# A nanobody against a MarR family regulator from Vibrio

The nanobody covered a mostly helical surface of its target, a MarR family winged helix-turn-helix transcriptional regulator from Vibrio. A tyrosine, leucines and a cysteine lay there among lysines and glutamines, beside a run of acidic side chains.

Target sequence: MAPKSVDTIIEQLHNEIPEVEILATEVIARMIRIAKKLDVELGALHKQYGLKKGEFDVIATLRRAGKPYQLTPTELLNSLLLTSGAMTNRLDRLEGKGLIKRTHSQSDRRSIIVELTKCGYQLFDEMFDENIELQKRLVSSVENKEQLNHLLKSWEI

Starting nanobody: EVQLVESGGGLVEAGGSLRLSCVASGLTLEGVGVAWFRQVPGQEREFVSHILRKDDITYYADSVKGRFTISRDNAKNAMYLQMNELKPDDTAVYYCAAKEYRRLSSYSVRINDFWGQGTQVTVSS

The two are predicted to dock like this:
Amino acid sequence: MAPKSVDTIIEQLHNEIPEVEILATEVIARMIRIAKKLDVELGALHKQYGLKKGEFDVIATLRRAGKPYQLTPTELLNSLLLTSGAMTNRLDRLEGKGLIKRTHSQSDRRSIIVELTKCGYQLFDEMFDENIELQKRLVSSVENKEQLNHLLKSWEI
Amino acid sequence: EVQLVESGGGLVEAGGSLRLSCVASGLTLEGVGVAWFRQVPGQEREFVSHILRKDDITYYADSVKGRFTISRDNAKNAMYLQMNELKPDDTAVYYCAAKEYRRLSSYSVRINDFWGQGTQVTVSS
């Protein structure tokens, strides 16, 4: 049985509490459902390459950092807004796959540097165009993408 | 017409080995990303191994790394999956796949996915 649409949920709420303006509720409900759908679709693509949740995001972040494609775990954690435990698990799995390596910093040998391997670089390069084409399909129903993006940029929380 | 044809599946006891073959026609595999996937009925297809289209770098799922080896023979336009130390959990239909990328512009890429018909691998305990 398919999940109820946002329109149906909002209609039910309006019928039960007609005197309350609920546009903010509707906007939030739509955004949450869209975000969940995007996560599922992008994750399905990443899974085709043996990547678990968030692993593509790590290699993408290292790739975007530029040569030598290195960041500290703290820099990755801040960029990805992850807990330290979730980050450690992802790094362990990615290193086990040979997509990253962890080494000691030359400037502080007690600190750890995360580096994208040649395999990780090439895997990202292989996936990049496919990931972009999927993103294009996922937003294809939006008539004015520029306007949507402008509104999202102004949305502060 | 592009065709990928798998062979080499069968029944094998745990700890045994099999070598899967995939022969392509209508598509040259050299320079193309090629992969093996597997599927248990009622489950989604699972990534097994990939030869990346650049530099022929091989990449494996955690569950098979160290036991399976992917390779390509450009002269025969074929790819292979050598499966060693097989476990009952490796039982599945194995599919070869190829992804052809054509850049149409700096902003647009056409991606063609090609799949074989599959070959059954059954590992008895």

All structures and binding outcomes described here were computed predictions, with nothing measured. Numbering runs sequentially along each chain and follows no antibody scheme. Each mutant was built on, and compared with, the best design so far, called the reference.

## 1. I57F

I57F was predicted to be an improvement. In CDR2, Ile57 had rested against the target's Lys118, Cys119 and Gln122, and phenylalanine kept the same partners. Its broader ring probably covered this stretch of helix more fully. The binder's Lys54 also gained a backbone hydrogen bond to the target's Glu126. This mutant became the reference.

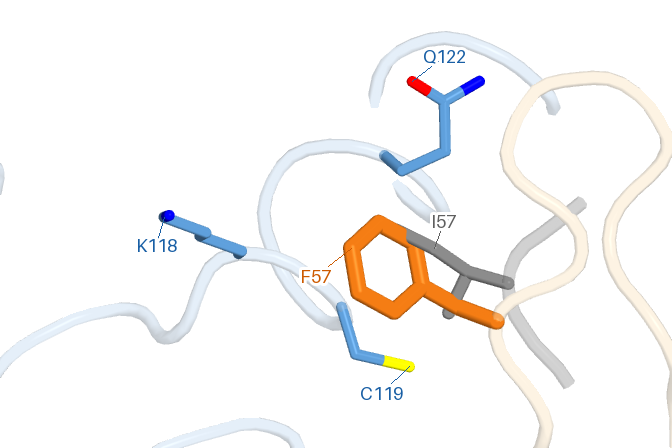
I57F, with the old side chain in gray, the new one in orange and the target's Lys118, Cys119 and Gln122 in blue. Only one of the repeated predictions is pictured each time, with dashes for its possible hydrogen bonds; only those that persist from model to model count as bonds in the text.

## 2. Y101R

With Y101R, the binder was predicted to grip the target better. Tyr101 in CDR3 had packed against and hydrogen-bonded to the target's Asp129. Arginine instead bonded to the backbone of Glu126, while the binder's Lys54 lost its bond to that residue. A positive charge plausibly suited these acidic surroundings. The replacement was carried forward alongside I57F.

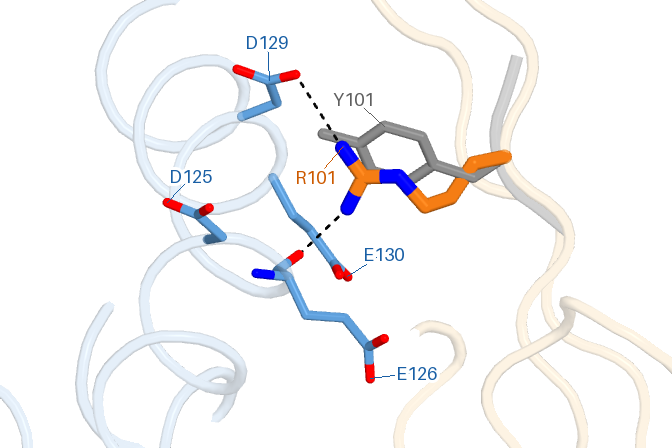
Y101R with the target's Asp125, Glu126, Asp129 and Glu130.

## 3. D55T

D55T was a predicted loss for binding. Asp55 in CDR2 had only grazed the target's Gln122, whereas threonine packed against it, and the binder's Lys54 gained a salt bridge to the target's Asp125. These added contacts did not explain the decline. Asp55 was retained.

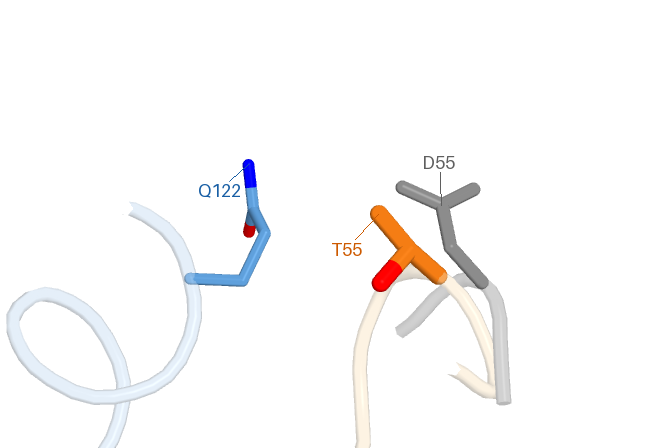
D55T beside the target's Gln122.

## 4. R53W and S108Y

Modelled binding after R53W and S108Y was weaker. In CDR2, tryptophan still lay against the target's Glu126 but lacked the backbone hydrogen bond that Arg53 had made to it. In CDR3, Ser108 had brushed the target's Glu133, and tyrosine merely brushed Glu133 and Lys136. The binder's Arg101 also lost its bond to the Glu126 backbone. Poorer anchoring there may have mattered, but neither replacement could be blamed individually. The pair was dropped.

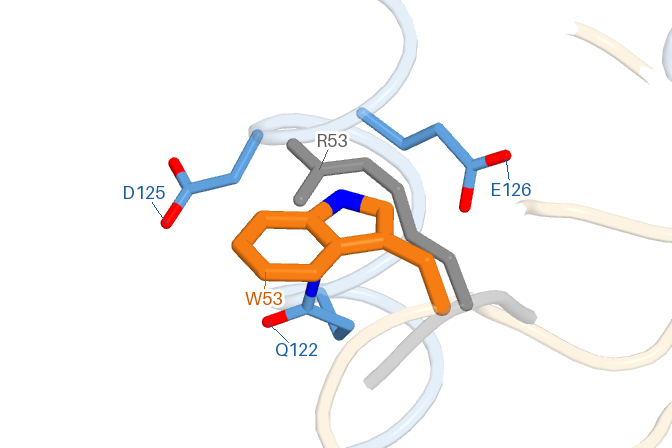
R53W with the target's Gln122, Asp125 and Glu126.

## 5. Y59F

Y59F amounted to a predicted setback. Tyr59 in CDR2 had hydrogen-bonded to the backbone of the target's Tyr49 and packed against Tyr49 and Leu123. Phenylalanine, lacking the hydroxyl, lost that bond and settled against Leu99, Cys119 and Leu123. Nonpolar packing apparently could not make up for the polar anchor, even with a new salt bridge from the binder's Lys54 to Asp125. The reference stood.

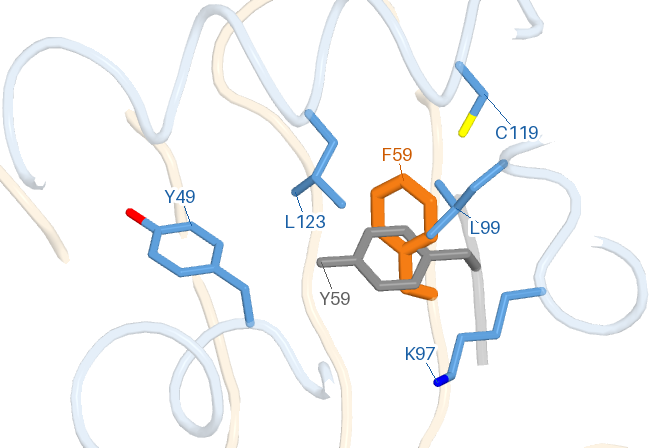
Y59F among the target's Tyr49, Lys97, Leu99, Cys119 and Leu123.

## 6. Y107R

With Y107R, the binder was expected to hold the target about as well as before. This CDR3 position hydrogen-bonded to the target's Lys136 through its own backbone, which arginine could do as readily as tyrosine. A new salt bridge between the binder's Arg53 and the target's Asp125 brought no evident benefit. The replacement was not kept.

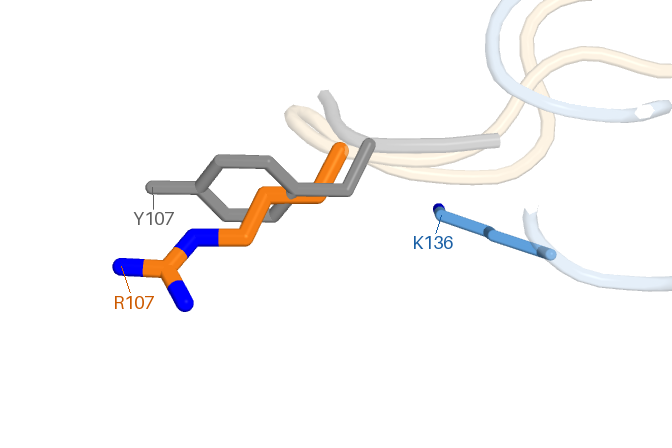
Y107R beside the target's Lys136.

## 7. G33K

G33K was a large loss for predicted binding. Gly33 in CDR1 had scarcely reached the target's Glu126. Lysine hydrogen-bonded to the backbone of Gln48 and packed against Tyr49. Meanwhile the binder's Tyr59 shifted toward the target's Gly50, giving up its bond to the Tyr49 backbone and its contact with Leu123. The long side chain seemed to have made its contacts at the expense of a more valuable arrangement. Glycine stayed.

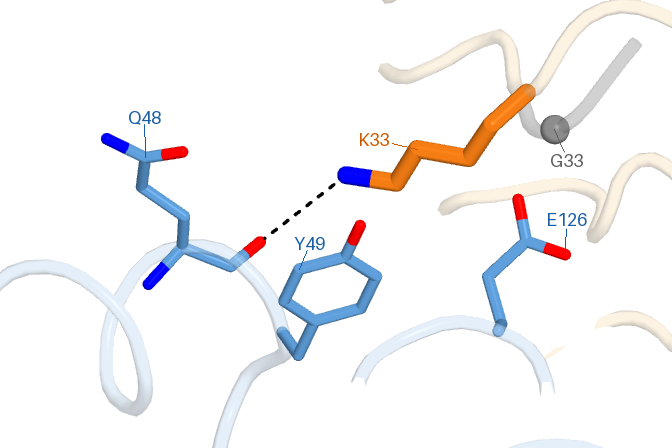
G33K with the target's Gln48, Tyr49 and Glu126.

## 8. Y59H

Binding after Y59H was computed to be weaker. Histidine kept tyrosine's contact with the target's Leu123 but neither packed against Tyr49 nor bonded to its backbone. Although histidine can donate a hydrogen bond, it was probably too short to make this one. The mutant was set aside.

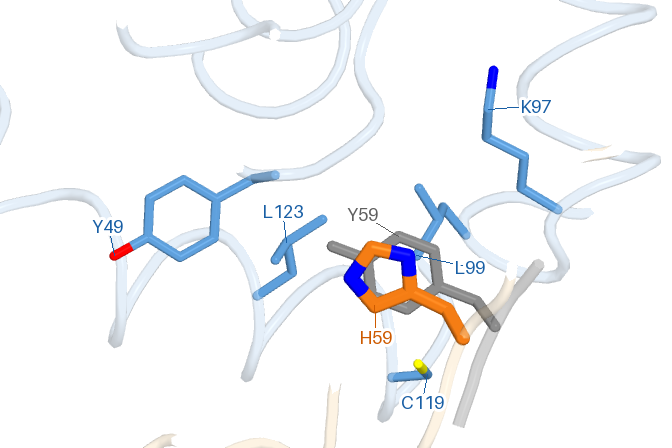
Y59H among the target's Tyr49, Lys97, Leu99, Cys119 and Leu123.

## 9. Y107F

Y107F came out as a neutral change in the prediction. The backbone hydrogen bond to the target's Lys136 survived removal of the hydroxyl. Together with Y107R, this suggested that the position contributed mainly through its main chain. Tyr107 remained in the reference.

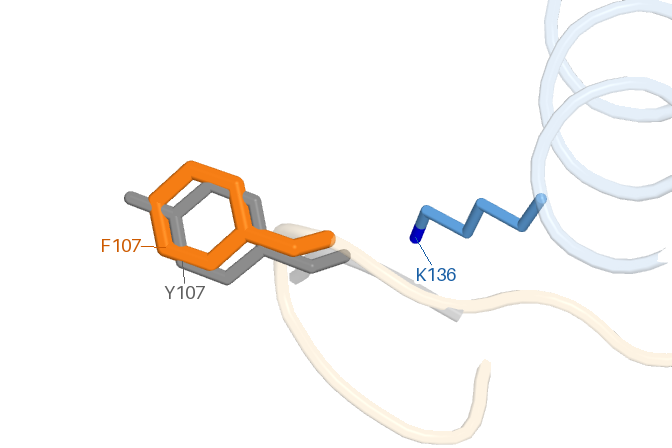
Y107F beside the target's Lys136.

## 10. L52H and I111H

With L52H and I111H, the binder's predicted grip was far worse. Leu52 in CDR2 had nestled against the target's Gln122, Leu123 and Glu126, and Ile111 in CDR3 against Glu130. The mutant could not be placed reliably on the target, so its contacts could not be read. Polar rings may have fitted poorly where aliphatic side chains had packed, but their separate effects were unknown. Both replacements were discarded.

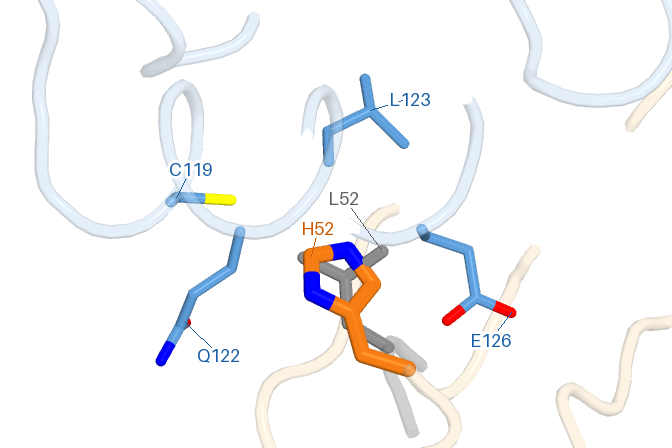
L52H with the target's Cys119, Gln122, Leu123 and Glu126.

## 11. Y59R

Y59R was predicted to be binding-neutral. Arginine preserved the hydrogen bond to the backbone of the target's Tyr49 and packed against Leu99, Cys119 and Leu123. The binder also gained a salt bridge from Lys54 to Asp125 and a hydrogen bond from Asp55 to Gln122. Set beside phenylalanine and histidine, this result implied that a donor long enough to reach the Tyr49 backbone mattered more than an aromatic ring. The reference kept its tyrosine.

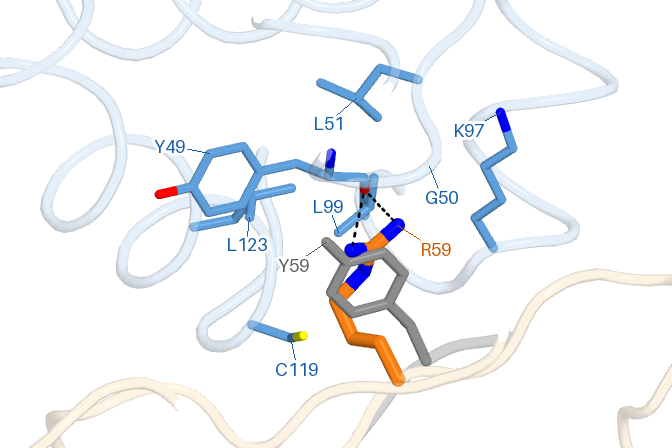
Y59R with the target's Tyr49, Gly50, Leu51, Lys97, Leu99, Cys119 and Leu123.

## 12. K99N

Predicted binding after K99N was much weaker. Lys99 in CDR3 had hydrogen-bonded to the target's Gln48, packed against Tyr49 and Glu130, and formed a salt bridge with Glu130. The shorter, uncharged asparagine made no lasting contact.

Elsewhere in the loop, Arg101 lost its bond to the target's Glu126, Arg103 lost its salt bridge to Asp129, and Tyr107 left Lys136 for Asp129 and Glu133. The binder's Lys54 regained a backbone bond to Glu126. Lys99 thus appeared to hold CDR3 in register, and it was retained.

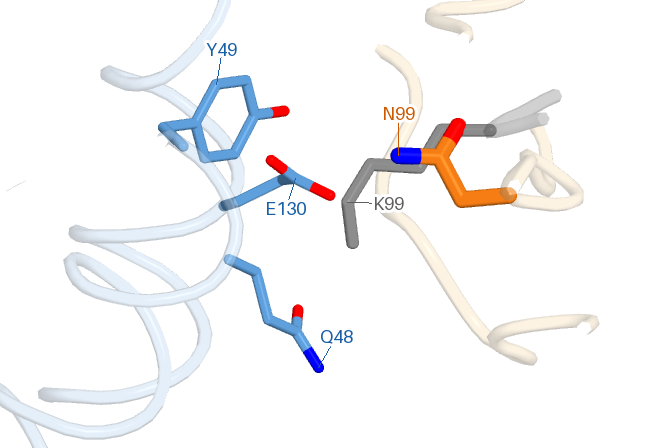
K99N with the target's Gln48, Tyr49 and Glu130.

## 13. F57A

F57A was a setback in the model. Alanine gave up the ring's packing against the target's Lys118 and Cys119 and only skimmed Gln122, although the binder's Asp55 gained a hydrogen bond to Gln122. Taken with I57F, this suggested that the site rewarded a broad nonpolar side chain. Phe57 stayed.

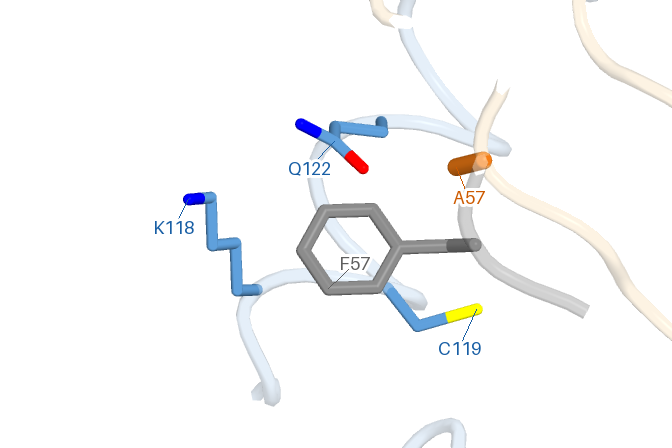
F57A with the target's Lys118, Cys119 and Gln122.

## 14. L52Y

With L52Y, the binder was predicted to grip far less well. Like leucine, tyrosine touched the target's Gln122, Leu123 and Glu126, but the binder's Tyr59 lost its hydrogen bond to Tyr49 and its packing against Tyr49 and Leu123. New links from the binder's Arg53 to the Glu126 backbone and from Lys54 to Asp125 did not compensate. The bulky ring probably crowded Tyr59 out of place. The mutant was not carried forward.

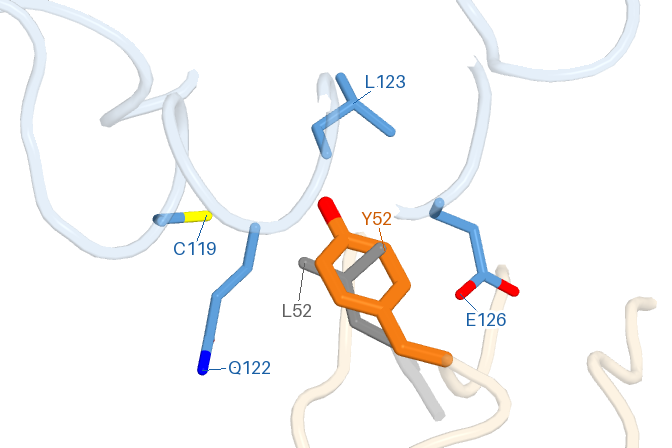
L52Y with the target's Cys119, Gln122, Leu123 and Glu126.

## 15. L52V and R53W

L52V with R53W was a predicted gain for binding. Valine kept leucine's contacts with the target's Gln122 and Leu123 but no longer packed against Glu126. Tryptophan spread across Gln122, Asp125 and Glu126 and preserved Arg53's backbone hydrogen bond to Glu126, which it had lost when paired with S108Y. The smaller neighbor may have let the indole settle against the helix, although neither replacement was tested alone. This mutant became the reference.

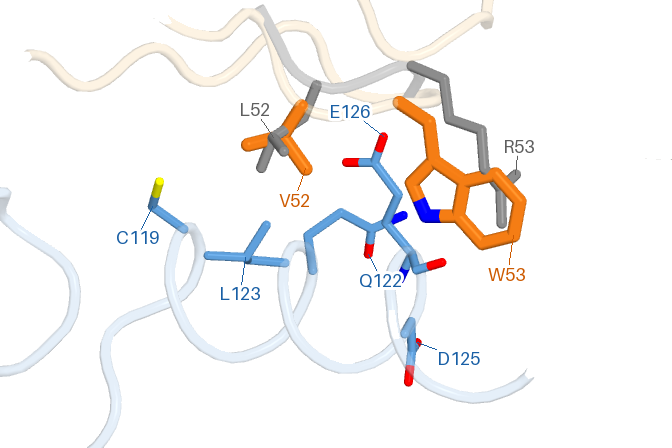
L52V and R53W with the target's Cys119, Gln122, Leu123, Asp125 and Glu126.

## The resulting complex

The best design carried L52V, R53W, I57F and Y101R. Its interface was modelled with confidence, and its predicted binding was far better than that of the starting nanobody.

Final nanobody: EVQLVESGGGLVEAGGSLRLSCVASGLTLEGVGVAWFRQVPGQEREFVSHIVWKDDFTYYADSVKGRFTISRDNAKNAMYLQMNELKPDDTAVYYCAAKERRRLSSYSVRINDFWGQGTQVTVSS

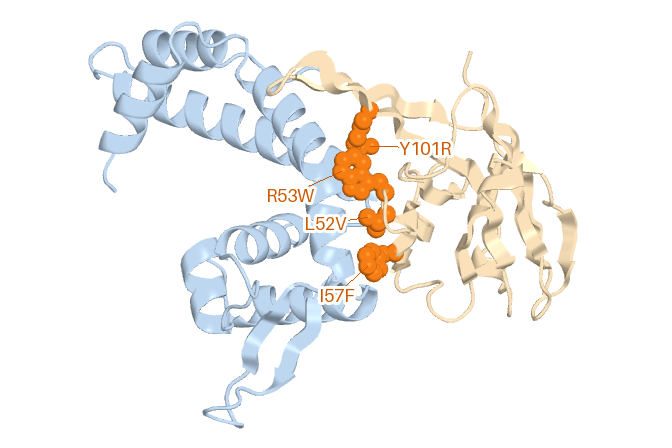
The whole final complex, with the target in pale blue, the binder in pale orange and the side chains that differ from the start as orange spheres.

## What the target favored

In CDR2, the predictions favored a broad nonpolar ring at position 57, over the target's Lys118, Cys119 and Gln122. Position 59 needed a long hydrogen-bond donor, tyrosine or arginine, to reach the Tyr49 backbone. Position 52 suited a compact aliphatic residue, and did best as valine paired with Trp53.

In CDR3, they favored positive side chains facing the acidic helix. In the final complex, Lys99 and Arg101 formed salt bridges with the target's Glu130, and Arg103 with Asp129, while position 107 had proved tolerant. The binder's unvaried framework residues Phe37, Glu44 and Phe47 met the target from Lys47 to Gly50.

The predictions argued against a ring at position 52, a long side chain in place of Gly33, threonine at 55 and a short, neutral residue at 99. New contacts were of little value when they came at the cost of the anchors made by the binder's Tyr59 and Lys99.